# Antibody variants against a VapC family toxin

Our target is a type II toxin-antitoxin system VapC family toxin from Mobiluncus: MIVDTSVLIAIMAREPGYREYLEKILRSDDTKISAGTAVEFELVARKYGNPPQVLHALGIEITPVDQTHLHWARYAIKNFARGSGSPAELNFGDCFSYAASRALNEPLLFKGTDFSATDVIAA

Our starting binder is an antibody Fv: VH: QVQLVQSGAEVKKPGASVKVSCKGSGYIFTKWPIHWVRQAPGQRLEWIGEIDAEDGEAKYNQKFKGRVTLTVDISASTAYMELSSLRSEDTAVYYCARLLNRRYRAVHLGIWGQGTLVTVSS VL: DVVMTQSPLSLPVTPGEPASISCRSSQSLVDKYGVQVLNWYLQKPGQSPQLLIIGAFIPASGVPDRFSGSGSGTDFTLKISRVEAEDVGVYYCMQVLQTPRTFGQGTKVEIK

Structure prediction before any mutation:
Amino acid sequence: MIVDTSVLIAIMAREPGYREYLEKILRSDDTKISAGTAVEFELVARKYGNPPQVLHALGIEITPVDQTHLHWARYAIKNFARGSGSPAELNFGDCFSYAASRALNEPLLFKGTDFSATDVIAA
Amino acid sequence: QVQLVQSGAEVKKPGASVKVSCKGSGYIFTKWPIHWVRQAPGQRLEWIGEIDAEDGEAKYNQKFKGRVTLTVDISASTAYMELSSLRSEDTAVYYCARLLNRRYRAVHLGIWGQGTLVTVSS
Amino acid sequence: DVVMTQSPLSLPVTPGEPASISCRSSQSLVDKYGVQVLNWYLQKPGQSPQLLIIGAFIPASGVPDRFSGSGSGTDFTLKISRVEAEDVGVYYCMQVLQTPRTFGQGTKVEIK
């Protein structure tokens, strides 16, 4: 399963409902994050402690931003990003999480409805 | 459902041996090491060792090395802890335990057997 | 061996009040990846130990929100924000940096 920044922030900040996300990560033998998503997470989350430690402690594998990933990021830009006409309105960071989910054909774990207007399978 | 089920309580004389079994179910047995922990009455938990269920390689707490043997029977999905030359100090509840997830950095024993009381008395 | 020292060893509490348990290690528990390789367990009366906290601060599956872990290096804390009757038992910290894996003495939490 692929994890989005929104989920990891919710866990670190102990936001309402964060336990459901943590449960899914703890039950998975194979949790991954795009390298692009990891950069966003580490930048945004540093006020909550040590973001790299969280990735390591949860056993989250970092996946590369390669040409296959870029193909799906371009697909997200065309079909789901702000200015595409889609209600999804994905921002720059969202495209990395979307692309990893599609490139690896794995469900995406995200907060709330952030990707609900896309074609990703929710984890 | 992932479960570890241990053999029943045992009463032994000093100098004897005991072999406690731990049967894993609901998961692929060979993918998960089995840990052994004991607790004497009123005392802290004490790690005995761990065994790789695939290749049978064991690591022991040096305190028990020479008296403890950890083994597995893959076909029965069962781990065993044998303790020899029993003393009254070995009276304890013996637990087997397994990790929740293999990817987490901290060894975290989240699945425990029910415990096996071993009483050593004359 | 890494020596784990807990305090207090006995902690009587009034239901609804906070509790705090300290665990100190004889050496740093930070691994090469920056992970605090310390876990917390609760052993309720007559039960097997149950995992509470992974890696100093990550709550295990099904653990109530009132439980939280913190600390780094050699000093770690388990907090219960509002103790409930079901929280009685003995709390253990466990280091998993090296073998043998070692536990603290335990902290007995009971209702007064």

Numbering runs sequentially along each chain. The site combines hydrophobic helix residues, including L22, L26, A57 and L58, with charged ones such as R19, D29, D30 and E61. The antibody meets it mainly through heavy-chain CDR-H3, light-chain CDR-L1 and CDR-L2, and nearby framework. Every structure and outcome here comes from computation, not experiment. We compare each design with the baseline, the best one so far.

## Heavy-chain N101->D and R103->L

We begin with heavy-chain N101->D and R103->L, and the design ranks worse. Originally, N101 hydrogen-bonds to the backbone of target L26 and S28, while R103 forms salt bridges with target D30 and E61. The mutant cannot be placed reliably, but a more negative loop plausibly suits this acidic patch poorly.

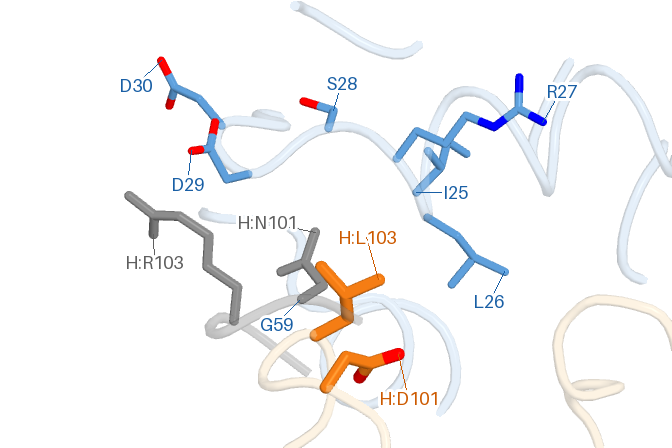
Heavy-chain N101->D and R103->L, old side chains gray and new ones orange, with target residues including L26, S28 and D30 in blue. Throughout, dashed lines are the polar contacts of just the one model drawn; the text goes by what most predictions agree on, which may be fewer bonds.

## Heavy-chain N101->I and light-chain Q36->N

With heavy-chain N101->I and light-chain Q36->N, predicted affinity decreases. Q36 only grazes target Q53, so I suspect the loss of N101's hydrogen-bonding amide, though there is no dependable structure to check.

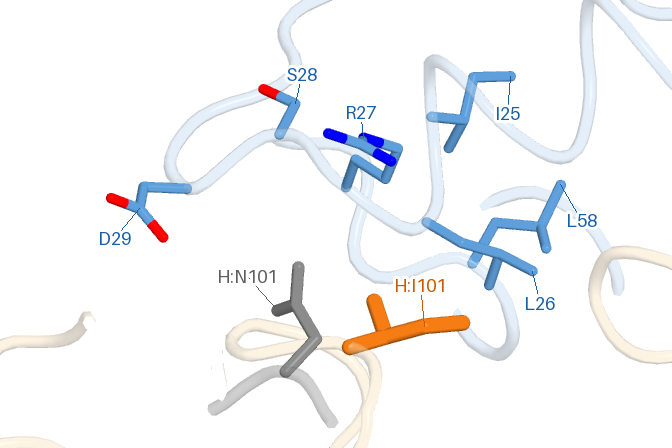
Heavy-chain N101->I beside target L26 and S28.

## Heavy-chain W32->H

Heavy-chain W32->H leaves computed binding about level. Either ring merely brushes target D29. Some contacts disappear elsewhere, including heavy-chain R103's salt bridge to target D30, and the starting design remains our baseline.

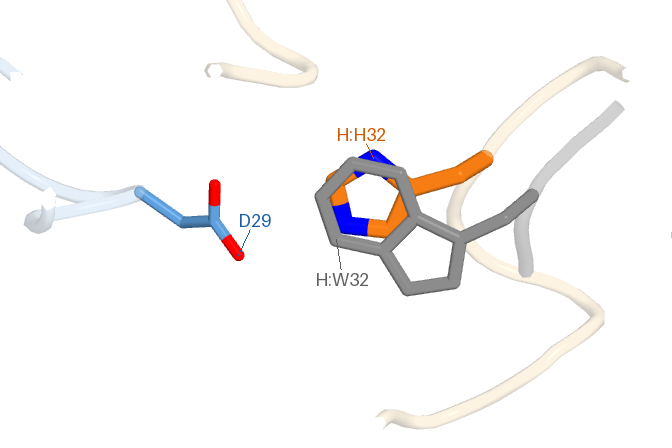
Heavy-chain W32->H near target D29.

## Heavy-chain W32->H and Y104->S, light-chain P59->L

Now combine heavy-chain W32->H and Y104->S with light-chain P59->L: the design ranks better and becomes the baseline. H32 now hydrogen-bonds to target D29. Serine gives up tyrosine's packing against target L26 and L58 and bonds to the backbone of A57, while heavy-chain N101 and R105 gain bonds to the target backbone. L59 touches target R19 and L22 more lightly than proline does. Perhaps the small serine lets CDR-H3 settle, but we cannot credit any one mutation.

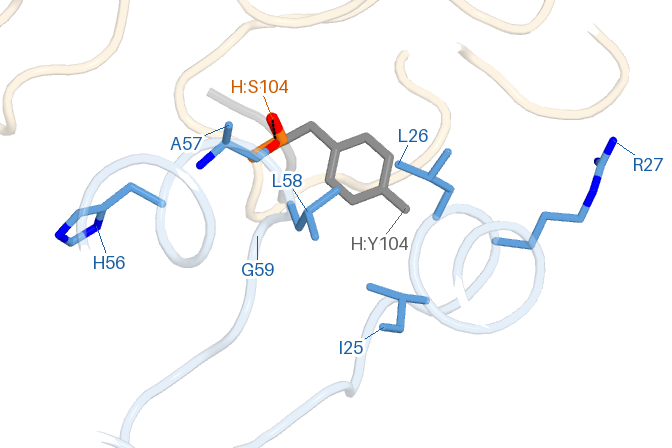
Heavy-chain Y104->S with target L26, A57 and L58.

## Light-chain I58->W

Predicted affinity increases with light-chain I58->W, and we carry it forward. Isoleucine rests against target L22 and L58, whereas tryptophan reaches I11, R14 and V54. The larger ring probably covers this mostly hydrophobic surface better, even though light-chain F57 loses its packing with target Q53 and V54.

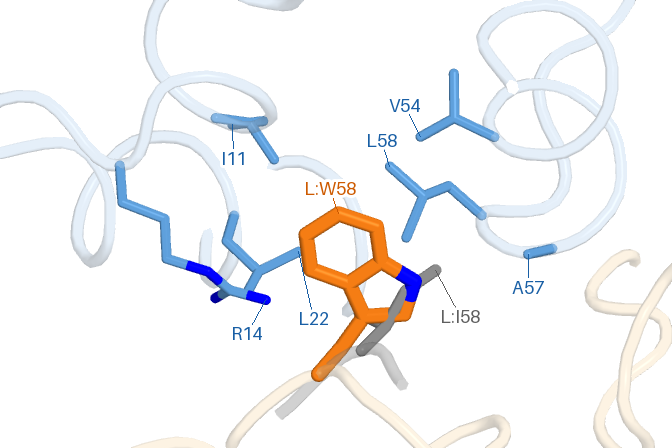
Light-chain I58->W among target I11, R14, L22 and V54.

## Heavy-chain V107->N

Heavy-chain V107->N ranks about the same, so the baseline stays. Neither side chain keeps a steady hold on the target, which may be why the change in polarity matters little.

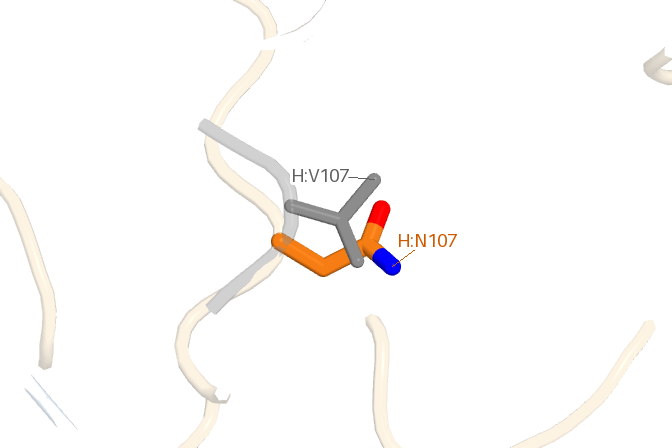
Heavy-chain V107->N, with no target residue near enough to draw.

## Heavy-chain S104->Y and light-chain F57->Y

Pair heavy-chain S104->Y with light-chain F57->Y, and computed binding goes down sharply. In the baseline, S104 bonds to the backbone of target A57, and F57 skims target R14. Both mutations add bulk, so crowding is possible, but the modelled complex is too uncertain to show it.

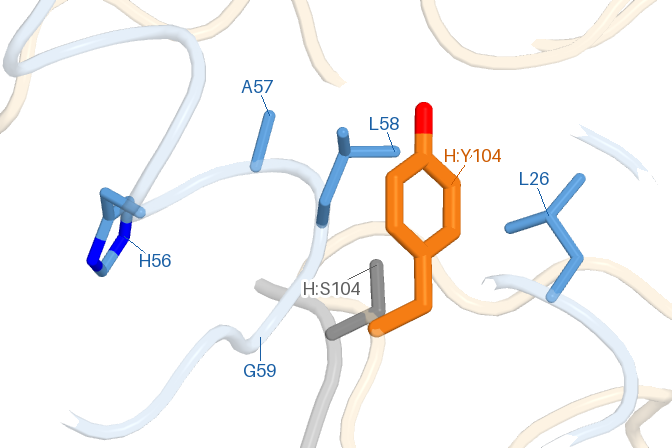
Heavy-chain S104->Y beside target L26, A57 and L58.

## Heavy-chain N101->F

Heavy-chain N101->F on its own is far inferior by the score. The baseline's asparagine hydrogen-bonds to the backbone of target I25 and S28. Phenylalanine is bulkier and its ring cannot make those bonds, a likely reason why no reliable binding arrangement emerges.

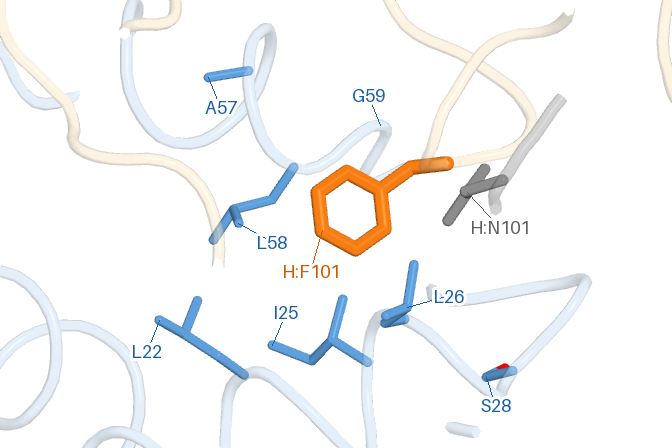
Heavy-chain N101->F near target I25, L26 and S28.

## Heavy-chain N101->V and light-chain L59->D

With heavy-chain N101->V and light-chain L59->D, predicted affinity is much lower. Where leucine simply leans on target R19, aspartate adds salt bridges to R14 and R19 and a hydrogen bond to Y18. That looks attractive, but valine trades asparagine's backbone bonds for packing against target L26. This loss may outweigh the new charge pairing.

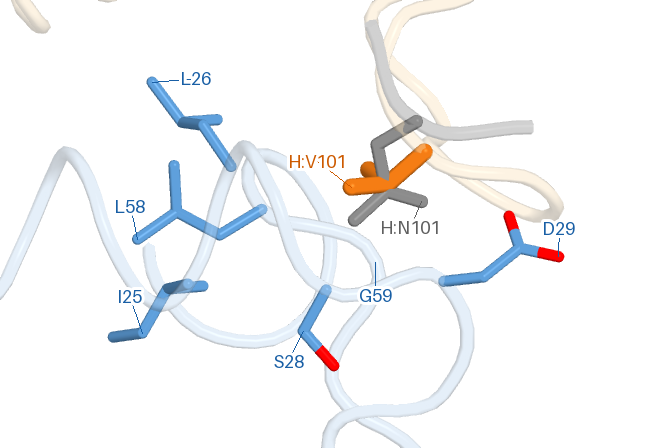
Heavy-chain N101->V with target I25, L26 and S28.

## Heavy-chain L100->Q and S104->H

Heavy-chain L100->Q and S104->H together rank far worse. Position 100 only brushes the target either way. Histidine replaces serine's bond to target A57 with one to the backbone of L58, and lies against L26 and L58. Meanwhile, heavy-chain R105 loses its backbone bond to target H56, and light-chain W58 shifts off target I11 and R14. A larger residue at 104 may be disturbing its surroundings.

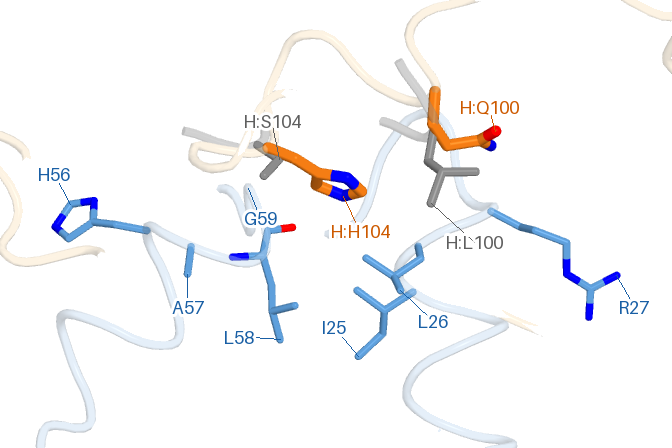
Heavy-chain L100->Q and S104->H around target L26, R27 and L58.

## Heavy-chain L100->F and N101->L, light-chain I54->M

For heavy-chain L100->F and N101->L plus light-chain I54->M, predicted affinity decreases steeply. All of the original residues sit around target L26, with I54 packed against it. No trustworthy structure separates the mutations, although removing the N101 amide is a familiar suspect.

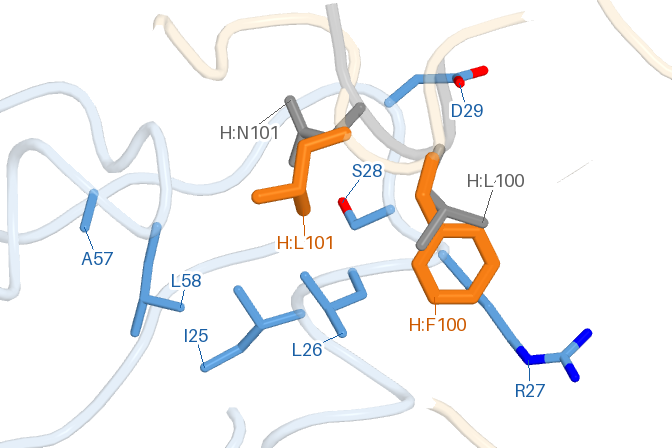
Heavy-chain L100->F and N101->L beside target I25, L26 and S28.

## Light-chain S61->W

Light-chain S61->W is superior by the score and joins the baseline. Serine touches and hydrogen-bonds to target E23. Tryptophan gives up that bond but spreads across target E23, L26 and R27, and this broader coverage of the helix probably explains the gain.

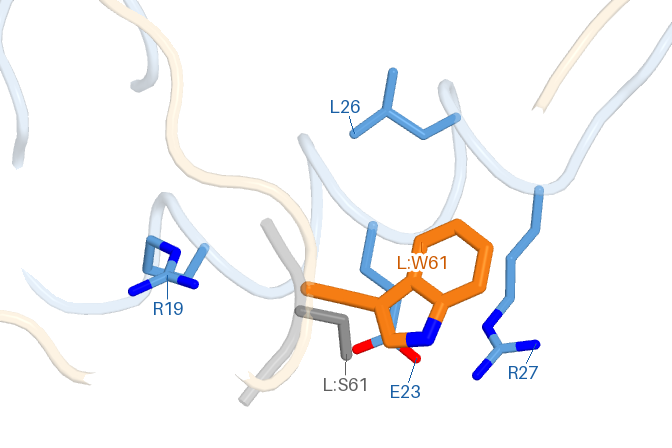
Light-chain S61->W with target E23, L26 and R27.

## Light-chain W61->R

With light-chain W61->R, computed binding goes down a long way. Arginine still meets target E23, but it loses the ring's packing against L26 and R27 and puts a positive charge near R27. Both lost coverage and repulsion may contribute, and W61 stays.

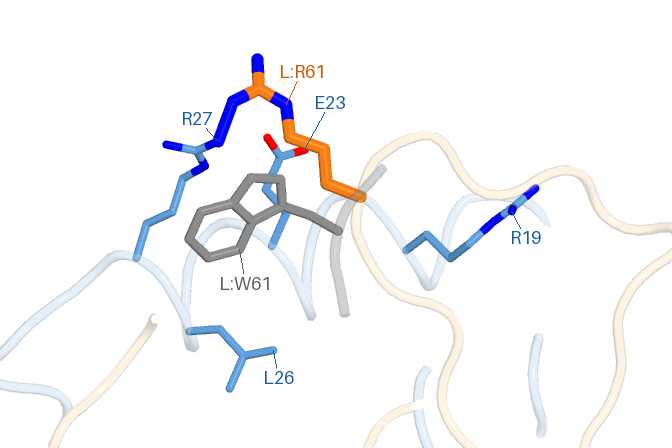
Light-chain W61->R with target E23, L26 and R27.

## Heavy-chain R103->Y and R105->Y, light-chain W61->S

The design carrying heavy-chain R103->Y and R105->Y with light-chain W61->S ranks far worse. In the baseline, R103 pairs with target E61, R105 holds target H56, and W61 covers the helix. The new geometry is uncertain, but tyrosine cannot form that salt bridge and serine lacks the broad ring, so several losses may add up.

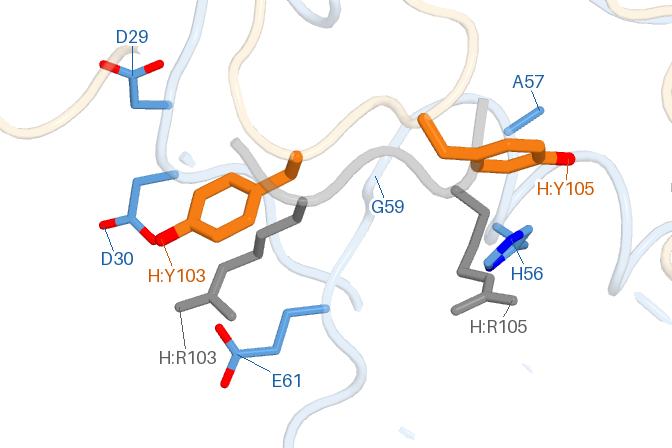
Heavy-chain R103->Y and R105->Y near target D30, H56 and E61.

## Heavy-chain V107->N and H108->M

Predicted affinity is higher with heavy-chain V107->N and H108->M, and both enter the baseline. Histidine only grazes target L26 and A57, while the flexible, nonpolar methionine settles against L26. Heavy-chain N101 also regains bonds to the backbone of target L26 and S28. N107 has no lasting target contact and makes little difference alone on an earlier baseline, so M108 is the likelier contributor.

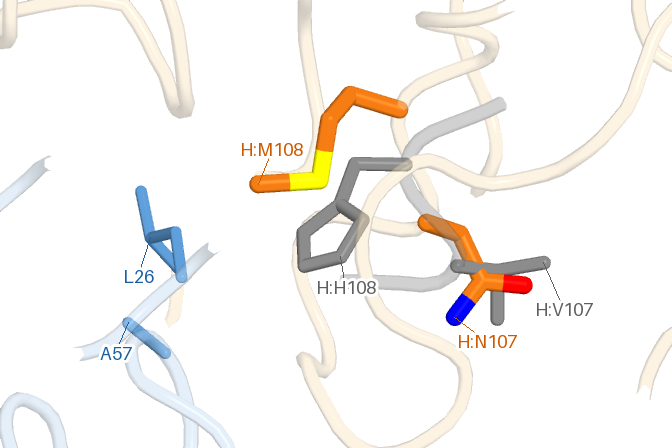
Heavy-chain V107->N and H108->M with target L26 and A57.

## Heavy-chain N101->Y and S104->Y, light-chain W58->F

Heavy-chain N101->Y and S104->Y with light-chain W58->F give a design far inferior by the score. Large rings replace small residues bonded to the target backbone, and a smaller ring replaces the tryptophan spanning target I11, L22, V54, A57 and L58. Without a credible placement, we cannot divide the cost among them.

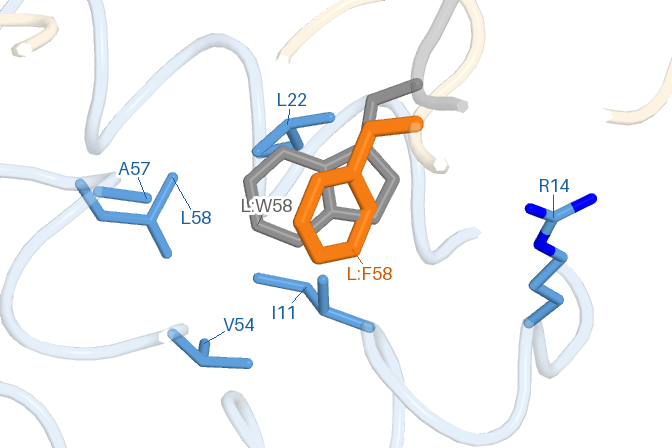
Light-chain W58->F among target I11, L22, V54 and L58.

## What this target wants

The best design overall carries heavy-chain W32->H, Y104->S, V107->N and H108->M, with light-chain I58->W, P59->L and S61->W. It ranks far better than the start, and its interface is predicted with confidence.

Here is its sequence: VH: QVQLVQSGAEVKKPGASVKVSCKGSGYIFTKHPIHWVRQAPGQRLEWIGEIDAEDGEAKYNQKFKGRVTLTVDISASTAYMELSSLRSEDTAVYYCARLLNRRSRANMLGIWGQGTLVTVSS VL: DVVMTQSPLSLPVTPGEPASISCRSSQSLVDKYGVQVLNWYLQKPGQSPQLLIIGAFWLAWGVPDRFSGSGSGTDFTLKISRVEAEDVGVYYCMQVLQTPRTFGQGTKVEIK

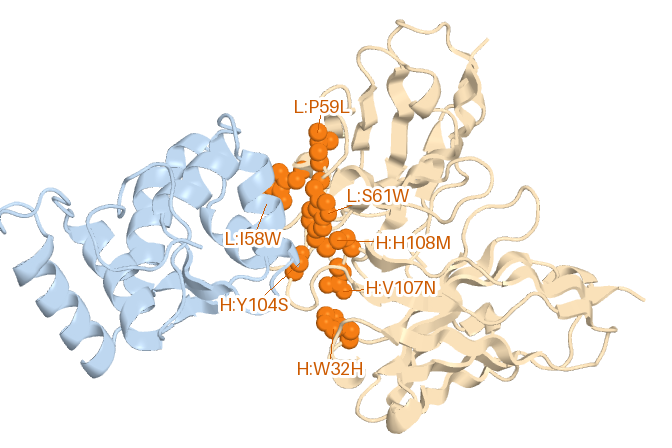
The whole final complex, target pale blue and binder pale orange, with side chains that differ from the start as orange spheres.

On the light-chain side, the predictions favor broad aromatic rings: W58 on the hydrophobic patch around target I11, L22 and V54, and W61 along target E23, L26 and R27. Each is supported by a single mutation. Light-chain Y33 and V35 against target H56, and D65 paired with target R19, are modelled contacts that no mutation tests.

On the heavy-chain side, they favor compact polar residues that bond to the target backbone, asparagine at 101 and serine at 104. They also favor a positive R103 facing target D30 and E61, and a nonpolar M108 against target L26. Of these, only N101 is tested alone.

The predictions argue against hydrophobic replacements at heavy-chain 101, against arginine at light-chain 61 beside target R27, and, less certainly, against rings at heavy-chain 104.